# Nanobody substitutions at the sheet of a DUF4286 protein

The target is a DUF4286 domain-containing protein from Bacteroidota. The site is a stretch of β-sheet with its adjoining loops and a neighbouring helical segment, and the binder is a 121-residue nanobody. Every structure and every effect on binding described here is computed rather than measured.

Target sequence: MVVYNVTISLDVSVAEDWLTWMRETHIPDVMATGHFRDSKICRVHGEEEGGVTYAIMYTAISQEDLDTYQEKHSPRLQQEHTEKFQGKFASFRTLLSVLQEFK

Starting nanobody: EVQLVESGGGVVQPGGSLRLSCAASGFTFGDYVMSWVRQAPGKGPEWVSAIGGNGGFIYYADSVKGRFTISRDNSKNTLYLQMNSLRPEDTALYYCAKDYTGLGQNGNGISSQGTLVTVSS

In silico complex, binder last:
């Protein structure tokens, strides 16, 4: 399994609106593509100047599912985010292989 | 065409300082959040820092917080990274990026040669 991790830093002025939109619209739309088993959004702790940082982890069903998502859905979904928050965020994407899950 | 040209890298001893520059062209610089990303030999890329278009917010990775300072001069279309108290683990190729980055070499915003920083005794 592959985790598609998005770390995003936001201008604090948009953070509340962003989190509401993420919870109600954007993350559900990503999940509705059918390529991810689950997702988690977390606030990253730490001191920041005028900003706040979150991590959003999407567990892709397979590498093939992630590749299909990146090709067919990601451009539109990223554009929708950029149209709303351009100039007020930066993000960094990493891929993580799940070695083991513990309960 | 978007162009990002990094400079200011070099070889320094541990505890030393360097200032990196990124000259930007081909887009309205002040409208974009800019980032520094680094990649050490044999490792994946690491998001080092970001700064808002008007300087309204700043992000630092925990590994560089308190040692590195990001800044920008929108009148010169230039992004800076002041690196102090350098350590051997800061050795990497440093890139600037417009917008978001990641997902290896195919990530958006990594299309330049970068500037090499080597910290060694």
């Amino acid at each position: 399994m592959v985790v598609y991790n998005v770390t995003i830093s936001l201008d604090v002025s948009v953070a509340e609106d962003w989190l509401t939109w993420m919870r109600e619209t954007h993350i559900p739309d990503v999940m509705a593509t059918g390529h991810f088993r689950d997702s988690k959004i977390c606030r990253v702790h730490g001191e920041e100047e005028g900003g706040v940082t979150y991590a959003i982890m999407y567990t892709a069903i397979s590498q093939e599912d992630l590749d299909t998502y990146q090709e067919k859905h990601s451009p539109r979904l990223q554009q929708e985010h950029t149209e709303k928050f351009q100039g007020k965020f930066a993000s960094f994407r990493t891929l993580l292989s799940v070695l083991q899950e513990f309960k | 065409e978007v162009q990002l040209v990094e400079s200011g890298g070099g070889v320094v001893q541990p505890g030393g300082s360097l200032r990196l520059s990124c000259a930007a062209s081909g887009f309205t610089f002040g409208d974009y959040v800019m980032s520094w990303v680094r990649q050490a030999p044999g490792k994946g890329p690491e998001w080092v820092s970001a700064i808002g278009g008007n300087g309204g917010f700043i992000y630092y990775a925990d590994s560089v917080k308190g040692r590195f300072t990001i800044s920008r001069d929108n009148s010169k279309n230039t992004l800076y990274l002041q690196m102090n108290s350098l350590r051997p683990e800061d050795t990497a190729l440093y890139y600037c990026a417009k917008d978001y980055t990641g997902l290896g070499q195919n990530g958006n915003g990594i299309s330049s040669q970068g500037t090499l920083v080597t910290v060694s005794s």

Numbering is sequential along each chain, with no antibody scheme, and residues are the nanobody's unless assigned to the target. At the start, framework residues Val37, Pro45 and Trp47 gather around target Phe92. CDR1 meets target Gly87, Phe89 and Ala90, CDR2 lies near target Ser9 and Glu49, and CDR3 reaches target Tyr4 and Arg93. Each step is compared with the parent sequence, the best design up to that point.

1. Phe57→Asn in CDR2 and Gly102→Glu in CDR3 give a variant predicted to bind far worse. In the parent sequence, the Phe57 ring lies against target Ser9, Leu10, Asp11, Gly50, Lys88 and Phe89, while Gly102 only grazes target Phe92 and Arg93. The variant cannot be placed reliably. Losing the ring is a plausible cause, but the new glutamate may also contribute.

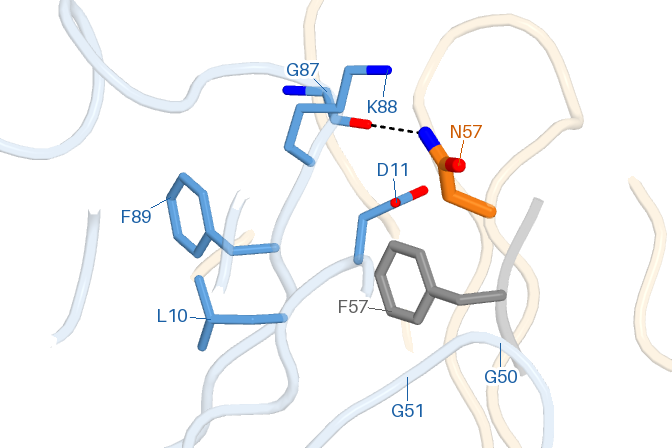
Phe57→Asn, with the old side chain gray, the new one orange and target residues, including Leu10, Asp11 and Phe89, blue. These views use one predicted model apiece and draw its polar contacts as dashes; a bond that most other predictions lack is treated as absent in the text.

2. Asn54→Asp in CDR2 and Leu103→His in CDR3 have a negative predicted effect. Neither residue at position 54 keeps a lasting contact with the target. Leu103 rests against target Tyr4 and Arg93, and the more polar histidine gives that up, making it the likelier culprit.

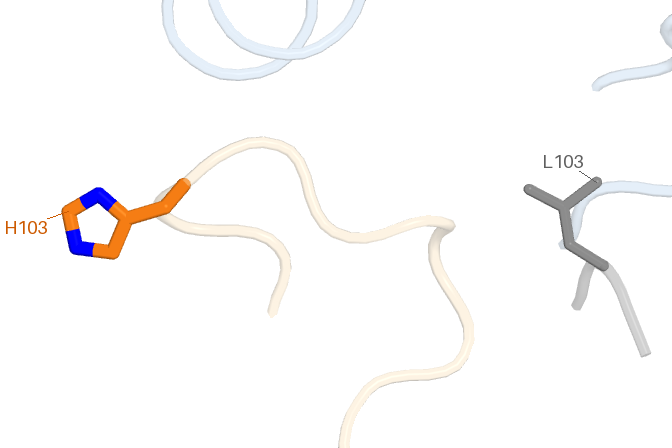
Leu103→His, with the earlier binder superimposed on the new pose.

3. Tyr100→Lys, in CDR3, is predicted to bind far better and becomes the parent sequence. The tyrosine only brushes target Ser91 and Arg93, whereas lysine hydrogen-bonds to Gln78 and Thr82 on the target helix and lies against target Phe89. Elsewhere, Asp99 pairs its backbone with target Ser91, the Gly104 backbone bonds to target Gln70, and Tyr32 meets target Gln86, although Leu103 leaves target Tyr4. The gain may owe as much to the loop settling without a bulky ring as to the lysine's own bonds.

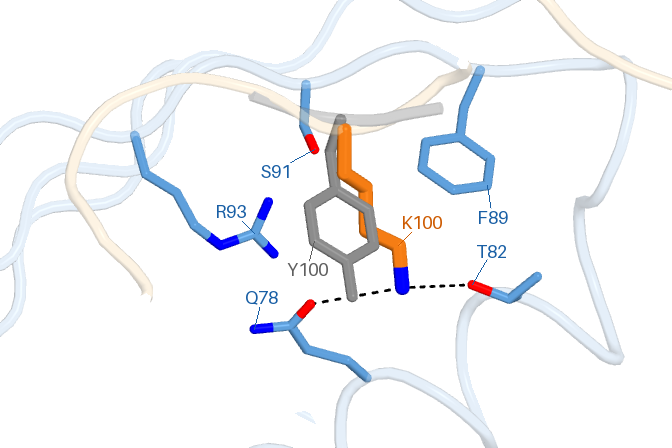
Tyr100→Lys among target Gln78, Thr82, Phe89, Ser91 and Arg93.

4. Asp31→His, in CDR1, is predicted to be very harmful. The aspartate makes only glancing contact with target Gln86 and Gly87, yet with histidine there the nanobody has no dependable placement. So light a contact does not explain so large an effect.

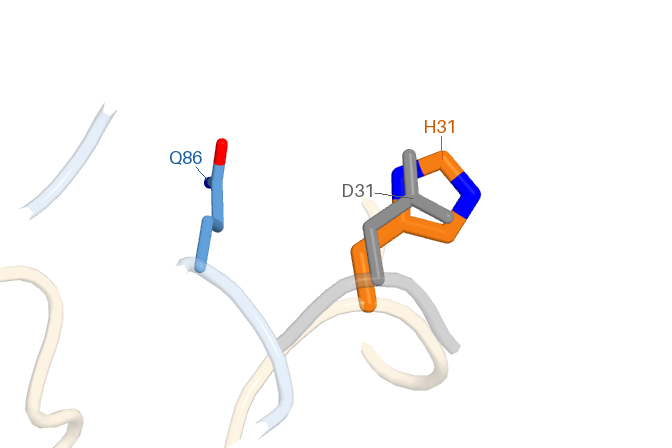
Asp31→His beside target Gln86.

5. With Val33→Tyr in CDR1 and Asp99→Lys in CDR3, the nanobody is predicted to bind far worse. Val33 sits against target residues Gly87 through Ala90, and Asp99 shares a main-chain hydrogen bond with target Ser91. No trustworthy arrangement emerges for the variant. Both replacements are larger, so crowding is a reasonable guess, though neither can be singled out.

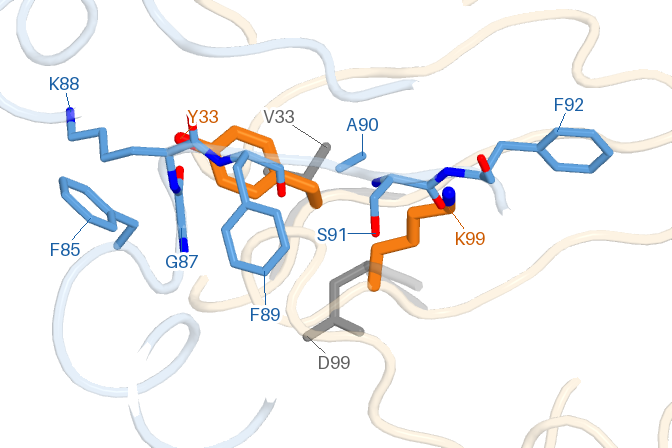
Val33→Tyr and Asp99→Lys, with the variant superimposed on the earlier pose, near target Phe85 and Gly87 through Phe92.

6. Asp31→Glu in CDR1 with Gly104→Ser in CDR3 has a strongly negative predicted effect. Position 31 keeps its charge and remains at the fringe, by target Gly87. Position 104 loses its backbone bond to target Gln70 and merely skims target Arg93. Glycine may permit a turn that serine disfavours, but the longer glutamate could share the blame.

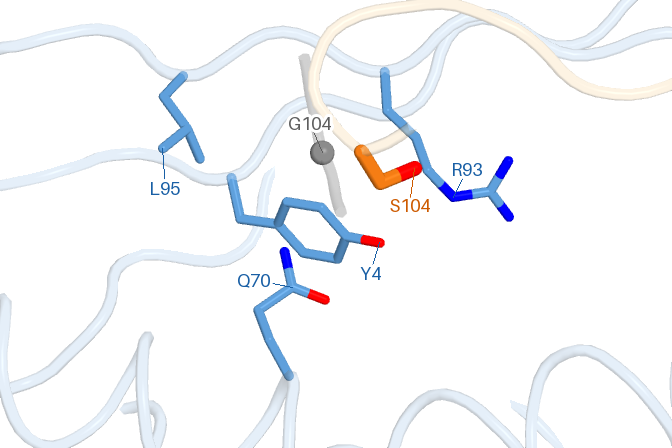
Gly104→Ser with target Tyr4, Gln70, Arg93 and Leu95.

7. Val33→Thr in CDR1 and Lys100→Gly in CDR3 are predicted to be helpful together, and both are carried forward. Threonine, close to valine in shape, still touches target Phe89 and Ala90 and adds hydrogen bonds to the target backbone at Gly87 and Phe89. Glycine surrenders the lysine's bonds to the helix. Meanwhile, main-chain bonds form from Gly53 to target Gly87 and from Gln105 to target Arg93, while that from Asp99 to target Ser91 goes. The lysine's contacts thus appear dispensable, though neither substitution can be credited alone.

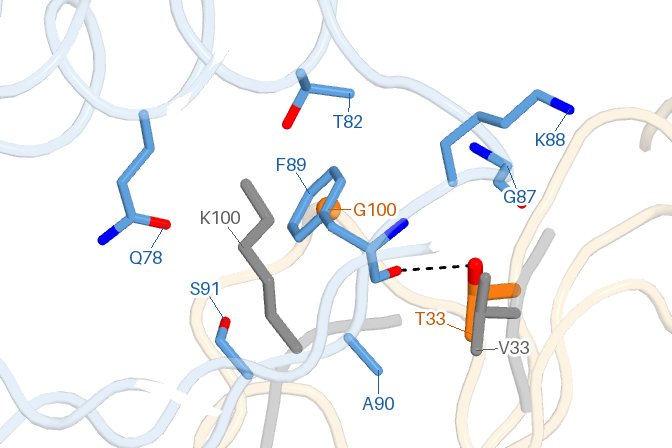
Val33→Thr and Lys100→Gly with target Gln78, Thr82 and Gly87 through Ser91.

8. Gly104→Ser and Gln105→Asp, neighbours in CDR3, yield a nanobody predicted to bind worse. Gln105 runs along the target strand, touching its Phe92 and Thr94 and bonding to its backbone at Arg93 and Leu95. The shorter aspartate trades this for packing and a salt bridge with target Arg93, while position 104 stays marginal. Leu103 also leaves target Phe92. Apparently the charge pair and new backbone bonds from Asp99 and Thr101 to target Ser91 do not cover the cost.

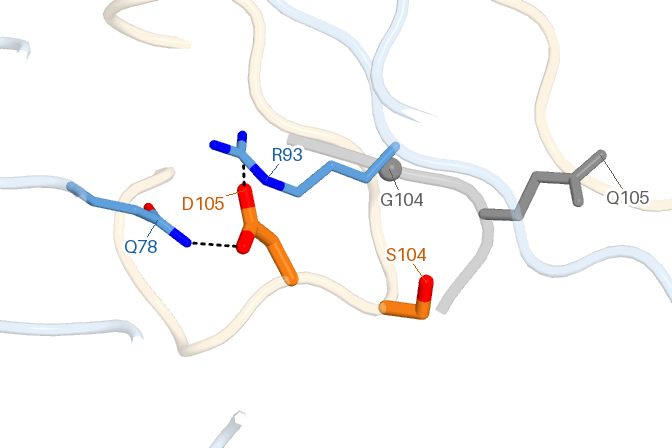
Gln105→Asp and Gly104→Ser near target Gln78 and Arg93, with the earlier binder superimposed on the new pose.

9. Asp31→Thr in CDR1 and Gly100→Arg in CDR3 are predicted to be harmless but no improvement, so the parent sequence stands. Threonine preserves the main-chain bond that position 31 now makes with target Gly87. Arginine bonds to target Gln78 and Thr82 and lies against target Phe89, but brings its positive charge close to target Arg93. Asp99 and Thr101 gain bonds to target Ser91 as Gln105 loses its pairing with target Arg93. The gains and losses seem to cancel.

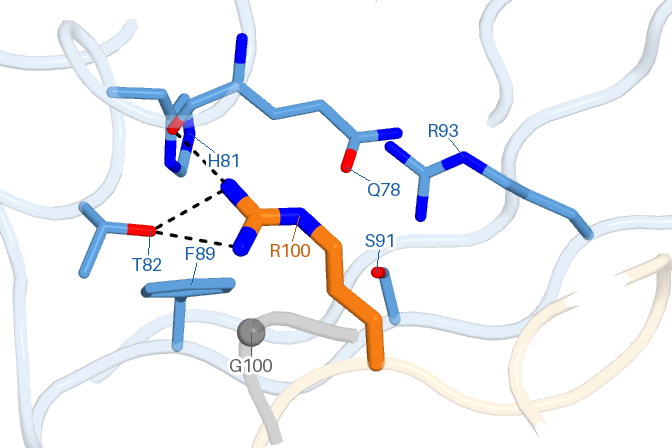
Gly100→Arg near target Gln78, Thr82, Phe89 and Arg93, with the earlier binder superimposed on the new pose.

10. Asp99→Arg, at the base of CDR3, has a large negative predicted effect. Aspartate nestles against target Ala90, whereas arginine makes only faint contact with that strand. Further along the loop, Leu103 and Gln105 both lose their backbone pairing with target Arg93. This suggests that the short acidic side chain helps hold CDR3 in a shape that fits the sheet.

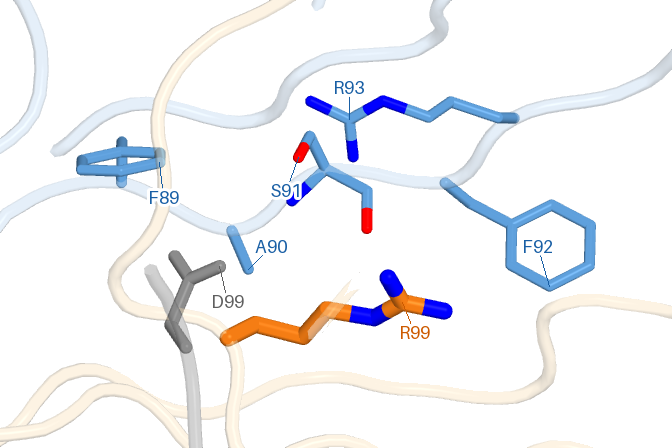
Asp99→Arg alongside target Phe89 through Arg93.

11. Ser35→Phe, just after CDR1, and Gln105→Trp in CDR3 are predicted to be very harmful. Phenylalanine, like the serine, scarcely reaches target Ala90. Tryptophan retains the backbone pairing with target Arg93 and lies along target Arg93 to Leu95, but lacks the glutamine's bond to the latter. Trp47 shifts from target Ser91 toward target Ser9, and Leu103 loses its bond to target Arg93. Added bulk at either position may be displacing its neighbours.

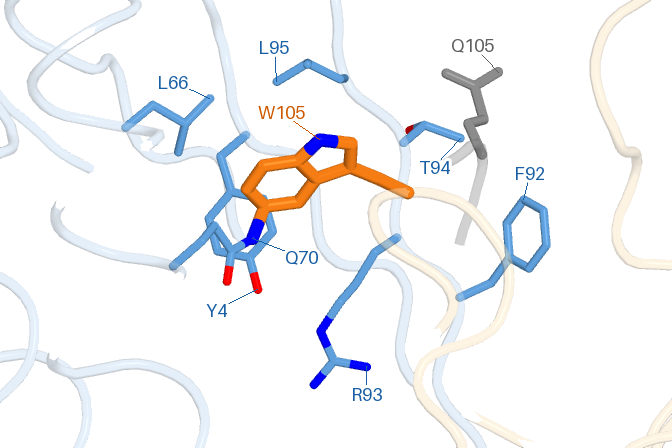
Gln105→Trp with target Tyr4, Leu66, Gln70 and Phe92 through Leu95.

12. The CDR3 pair Asp99→Ala and Leu103→Asn is predicted to make binding far worse. Alanine lets go of target Ala90. Asparagine, similar to leucine in size but polar, keeps neither the firm contact with target Phe92 nor the backbone bond to target Arg93. Gln105 also loses its hold on target Arg93 and Thr94, as though the loop were peeling off the strand. Either substitution could start that.

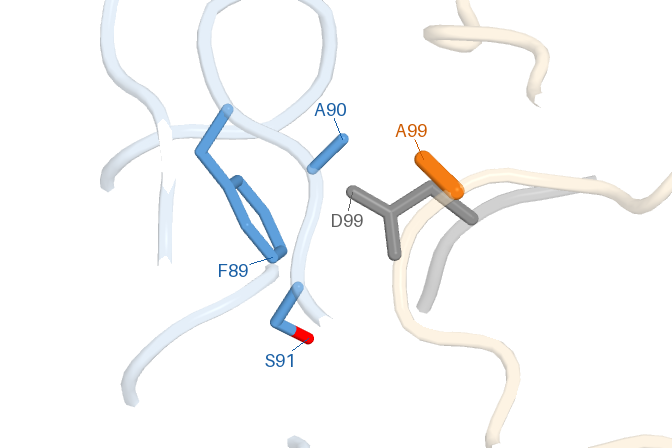
Asp99→Ala beside target Phe89, Ala90 and Ser91.

13. Thr33→Ala in CDR1 and Thr101→Phe in CDR3 have a positive predicted effect, and the pair enters the parent sequence. Alanine drops the threonine's hydrogen bonds but still meets target Ala90. Where Thr101 only grazes target Gln78, Phe101 lies against target Phe92 and pairs its backbone with target Ser91 and Arg93, much like an added β-strand. Asp99 regains its bond to target Ser91 and Leu103 moves onto target Leu95, while Gln105 gives up its backbone pairing. Phenylalanine looks the likelier source of the gain, but it is not tested alone.

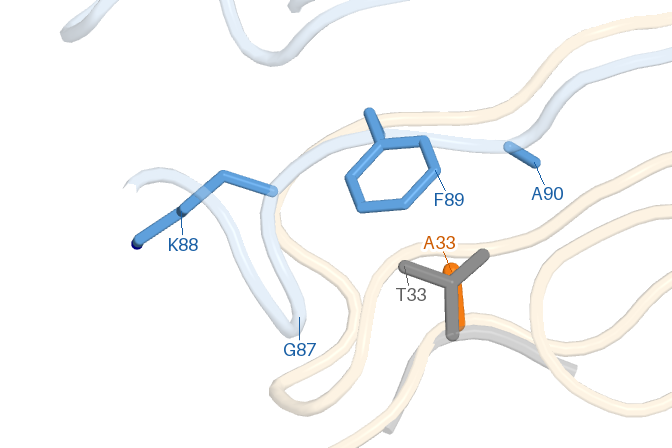
Thr33→Ala with target Gly87, Lys88, Phe89 and Ala90.

14. Ile58→Thr, in CDR2, is predicted to be neutral and is not kept. The main-chain bond to target Glu49 survives, while the packing against that residue disappears, as does the bond from Lys65 to target Glu47. Position 58 seems to contribute chiefly through its backbone, which either β-branched residue can present.

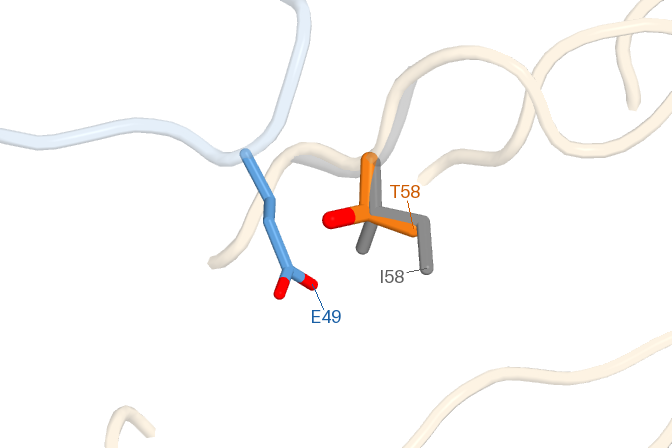
Ile58→Thr next to target Glu49.

15. With Phe57→Arg in CDR2 and Asp99→Gln in CDR3, predicted binding is far worse. Arginine abandons the ring's broad footprint and only skirts the target at Glu49 to Gly51. Glutamine touches target Phe89 but forfeits the backbone bond to target Ser91, and Asn106 loses its bonds to target Pro75 and Gln78. Both loops are disturbed, so both substitutions may contribute.

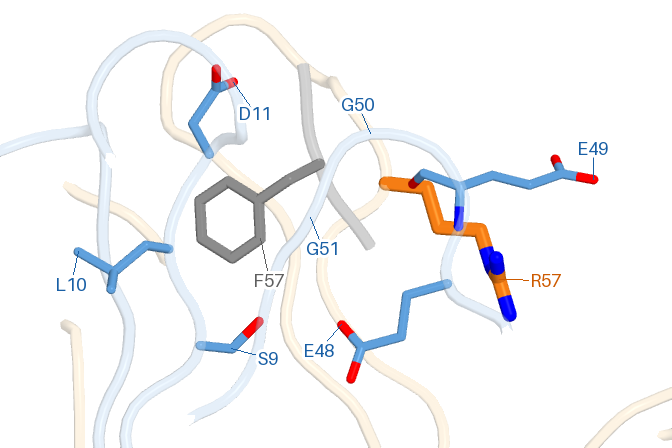
Phe57→Arg with target Ser9 through Asp11 and Glu48 through Gly51.

16. Phe57→Val, alone in CDR2, is predicted to be very harmful. Valine is hydrophobic but apparently too short to span the patch between target Leu10 and Phe89, and it hardly engages the target. Ile58 shifts onto target Asp11 and Phe89, breaking its backbone bond to target Glu49, and Ala33 parts from target Ala90. Here the loss traces to position 57 itself.

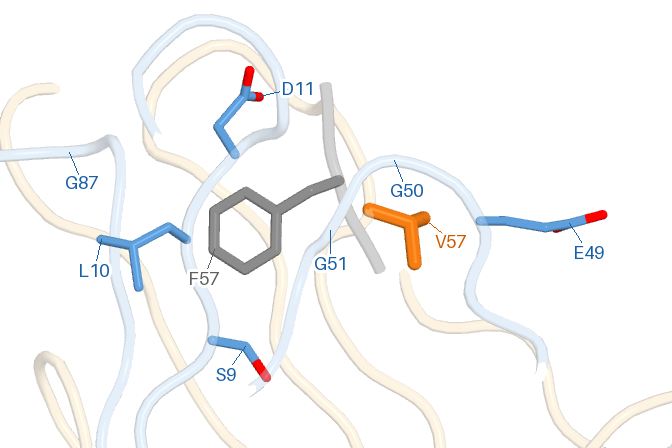
Phe57→Val with target Ser9 through Asp11, Glu49 through Gly51, and Gly87.

17. For Phe57→Asn in CDR2 with Asn106→Asp in CDR3, the predicted effect is strongly negative. Asn57 bonds to target Ser9 and touches target Leu10 and Asp11, but misses target Gly50, Lys88 and Phe89. Asn106 bonds to the target helix at Pro75 and Gln78, whereas aspartate finds no stable partner, perhaps because its side chain cannot donate a hydrogen bond to a backbone carbonyl. Gly104 and Gln105 lose their hydrogen bonds too.

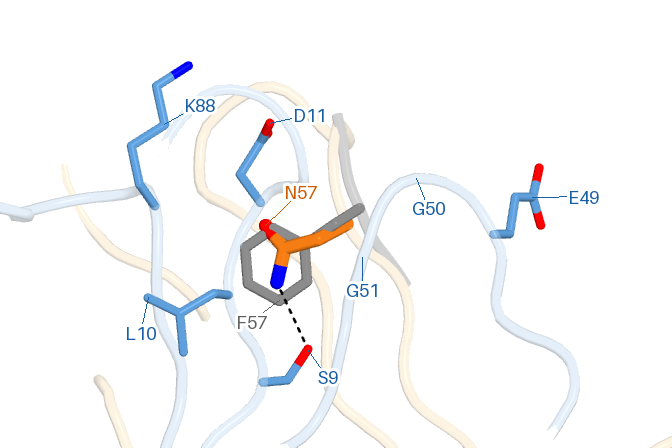
Phe57→Asn with target Ser9 through Asp11, Glu49 through Gly51, and Lys88.

18. Leu103→Gly and Asn106→Asp, both in CDR3, give a variant predicted to bind worse. Glycine loses the leucine's contact with target Leu95 and its backbone pairing with target Arg93, and aspartate again leaves the helix. Bonds from Gly104 to target Gln78 and from Gln105 to target Ser91 also go. With Phe57 intact the penalty is smaller than in the previous step, which fits a major role for the ring.

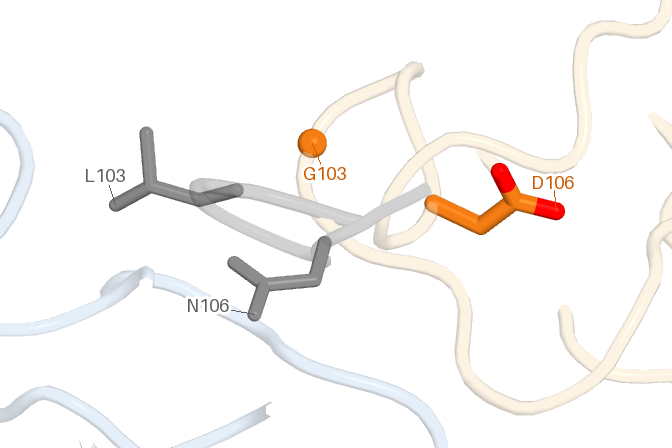
Asn106→Asp and Leu103→Gly, with the earlier binder superimposed on the new pose.

The best design overall is the one from step 13, predicted to bind far better than the start through a confidently modelled interface. Its net substitutions are Val33→Ala, Tyr100→Gly and Thr101→Phe.

Final nanobody: EVQLVESGGGVVQPGGSLRLSCAASGFTFGDYAMSWVRQAPGKGPEWVSAIGGNGGFIYYADSVKGRFTISRDNSKNTLYLQMNSLRPEDTALYYCAKDGFGLGQNGNGISSQGTLVTVSS

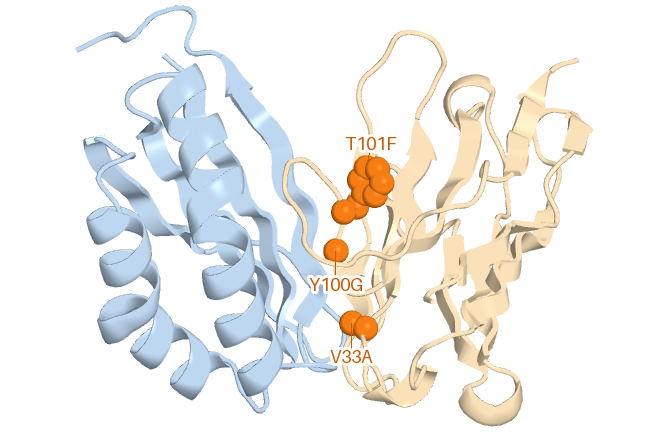
The final complex, with the target pale blue, the binder pale orange and the side chains that differ from the start as orange spheres.

The predictions favour a binder that combines aromatic packing with backbone pairing along the target's sheet. Phe57 covers the patch around target Leu10 and Phe89, while Val37, Pro45, Trp47 and Phe101 gather on target Phe92. The backbones of Asp99, Phe101 and Leu103 pair with target Ser91 and Arg93. The preferred CDR3 has a short acid at 99, an aromatic ring at 101, a hydrophobic side chain at 103, glycine at 104, and neutral amides at 105 and 106, the last reaching the target helix.

Position 33 is best kept small. Position 58 accepts isoleucine or threonine, and designs with glycine or arginine at 100 fare similarly. The predictions argue against tyrosine at 100, histidine at 31, and any of the tested replacements for Phe57 or Asp99. Bulky rings at 33, 35 or 105 and acids at 102, 105 or 106 also look unfavourable, though that evidence comes only from paired substitutions. On this surface, a new salt bridge or side-chain hydrogen bond is not expected to pay if it disturbs the aromatic contacts or the backbone pairing.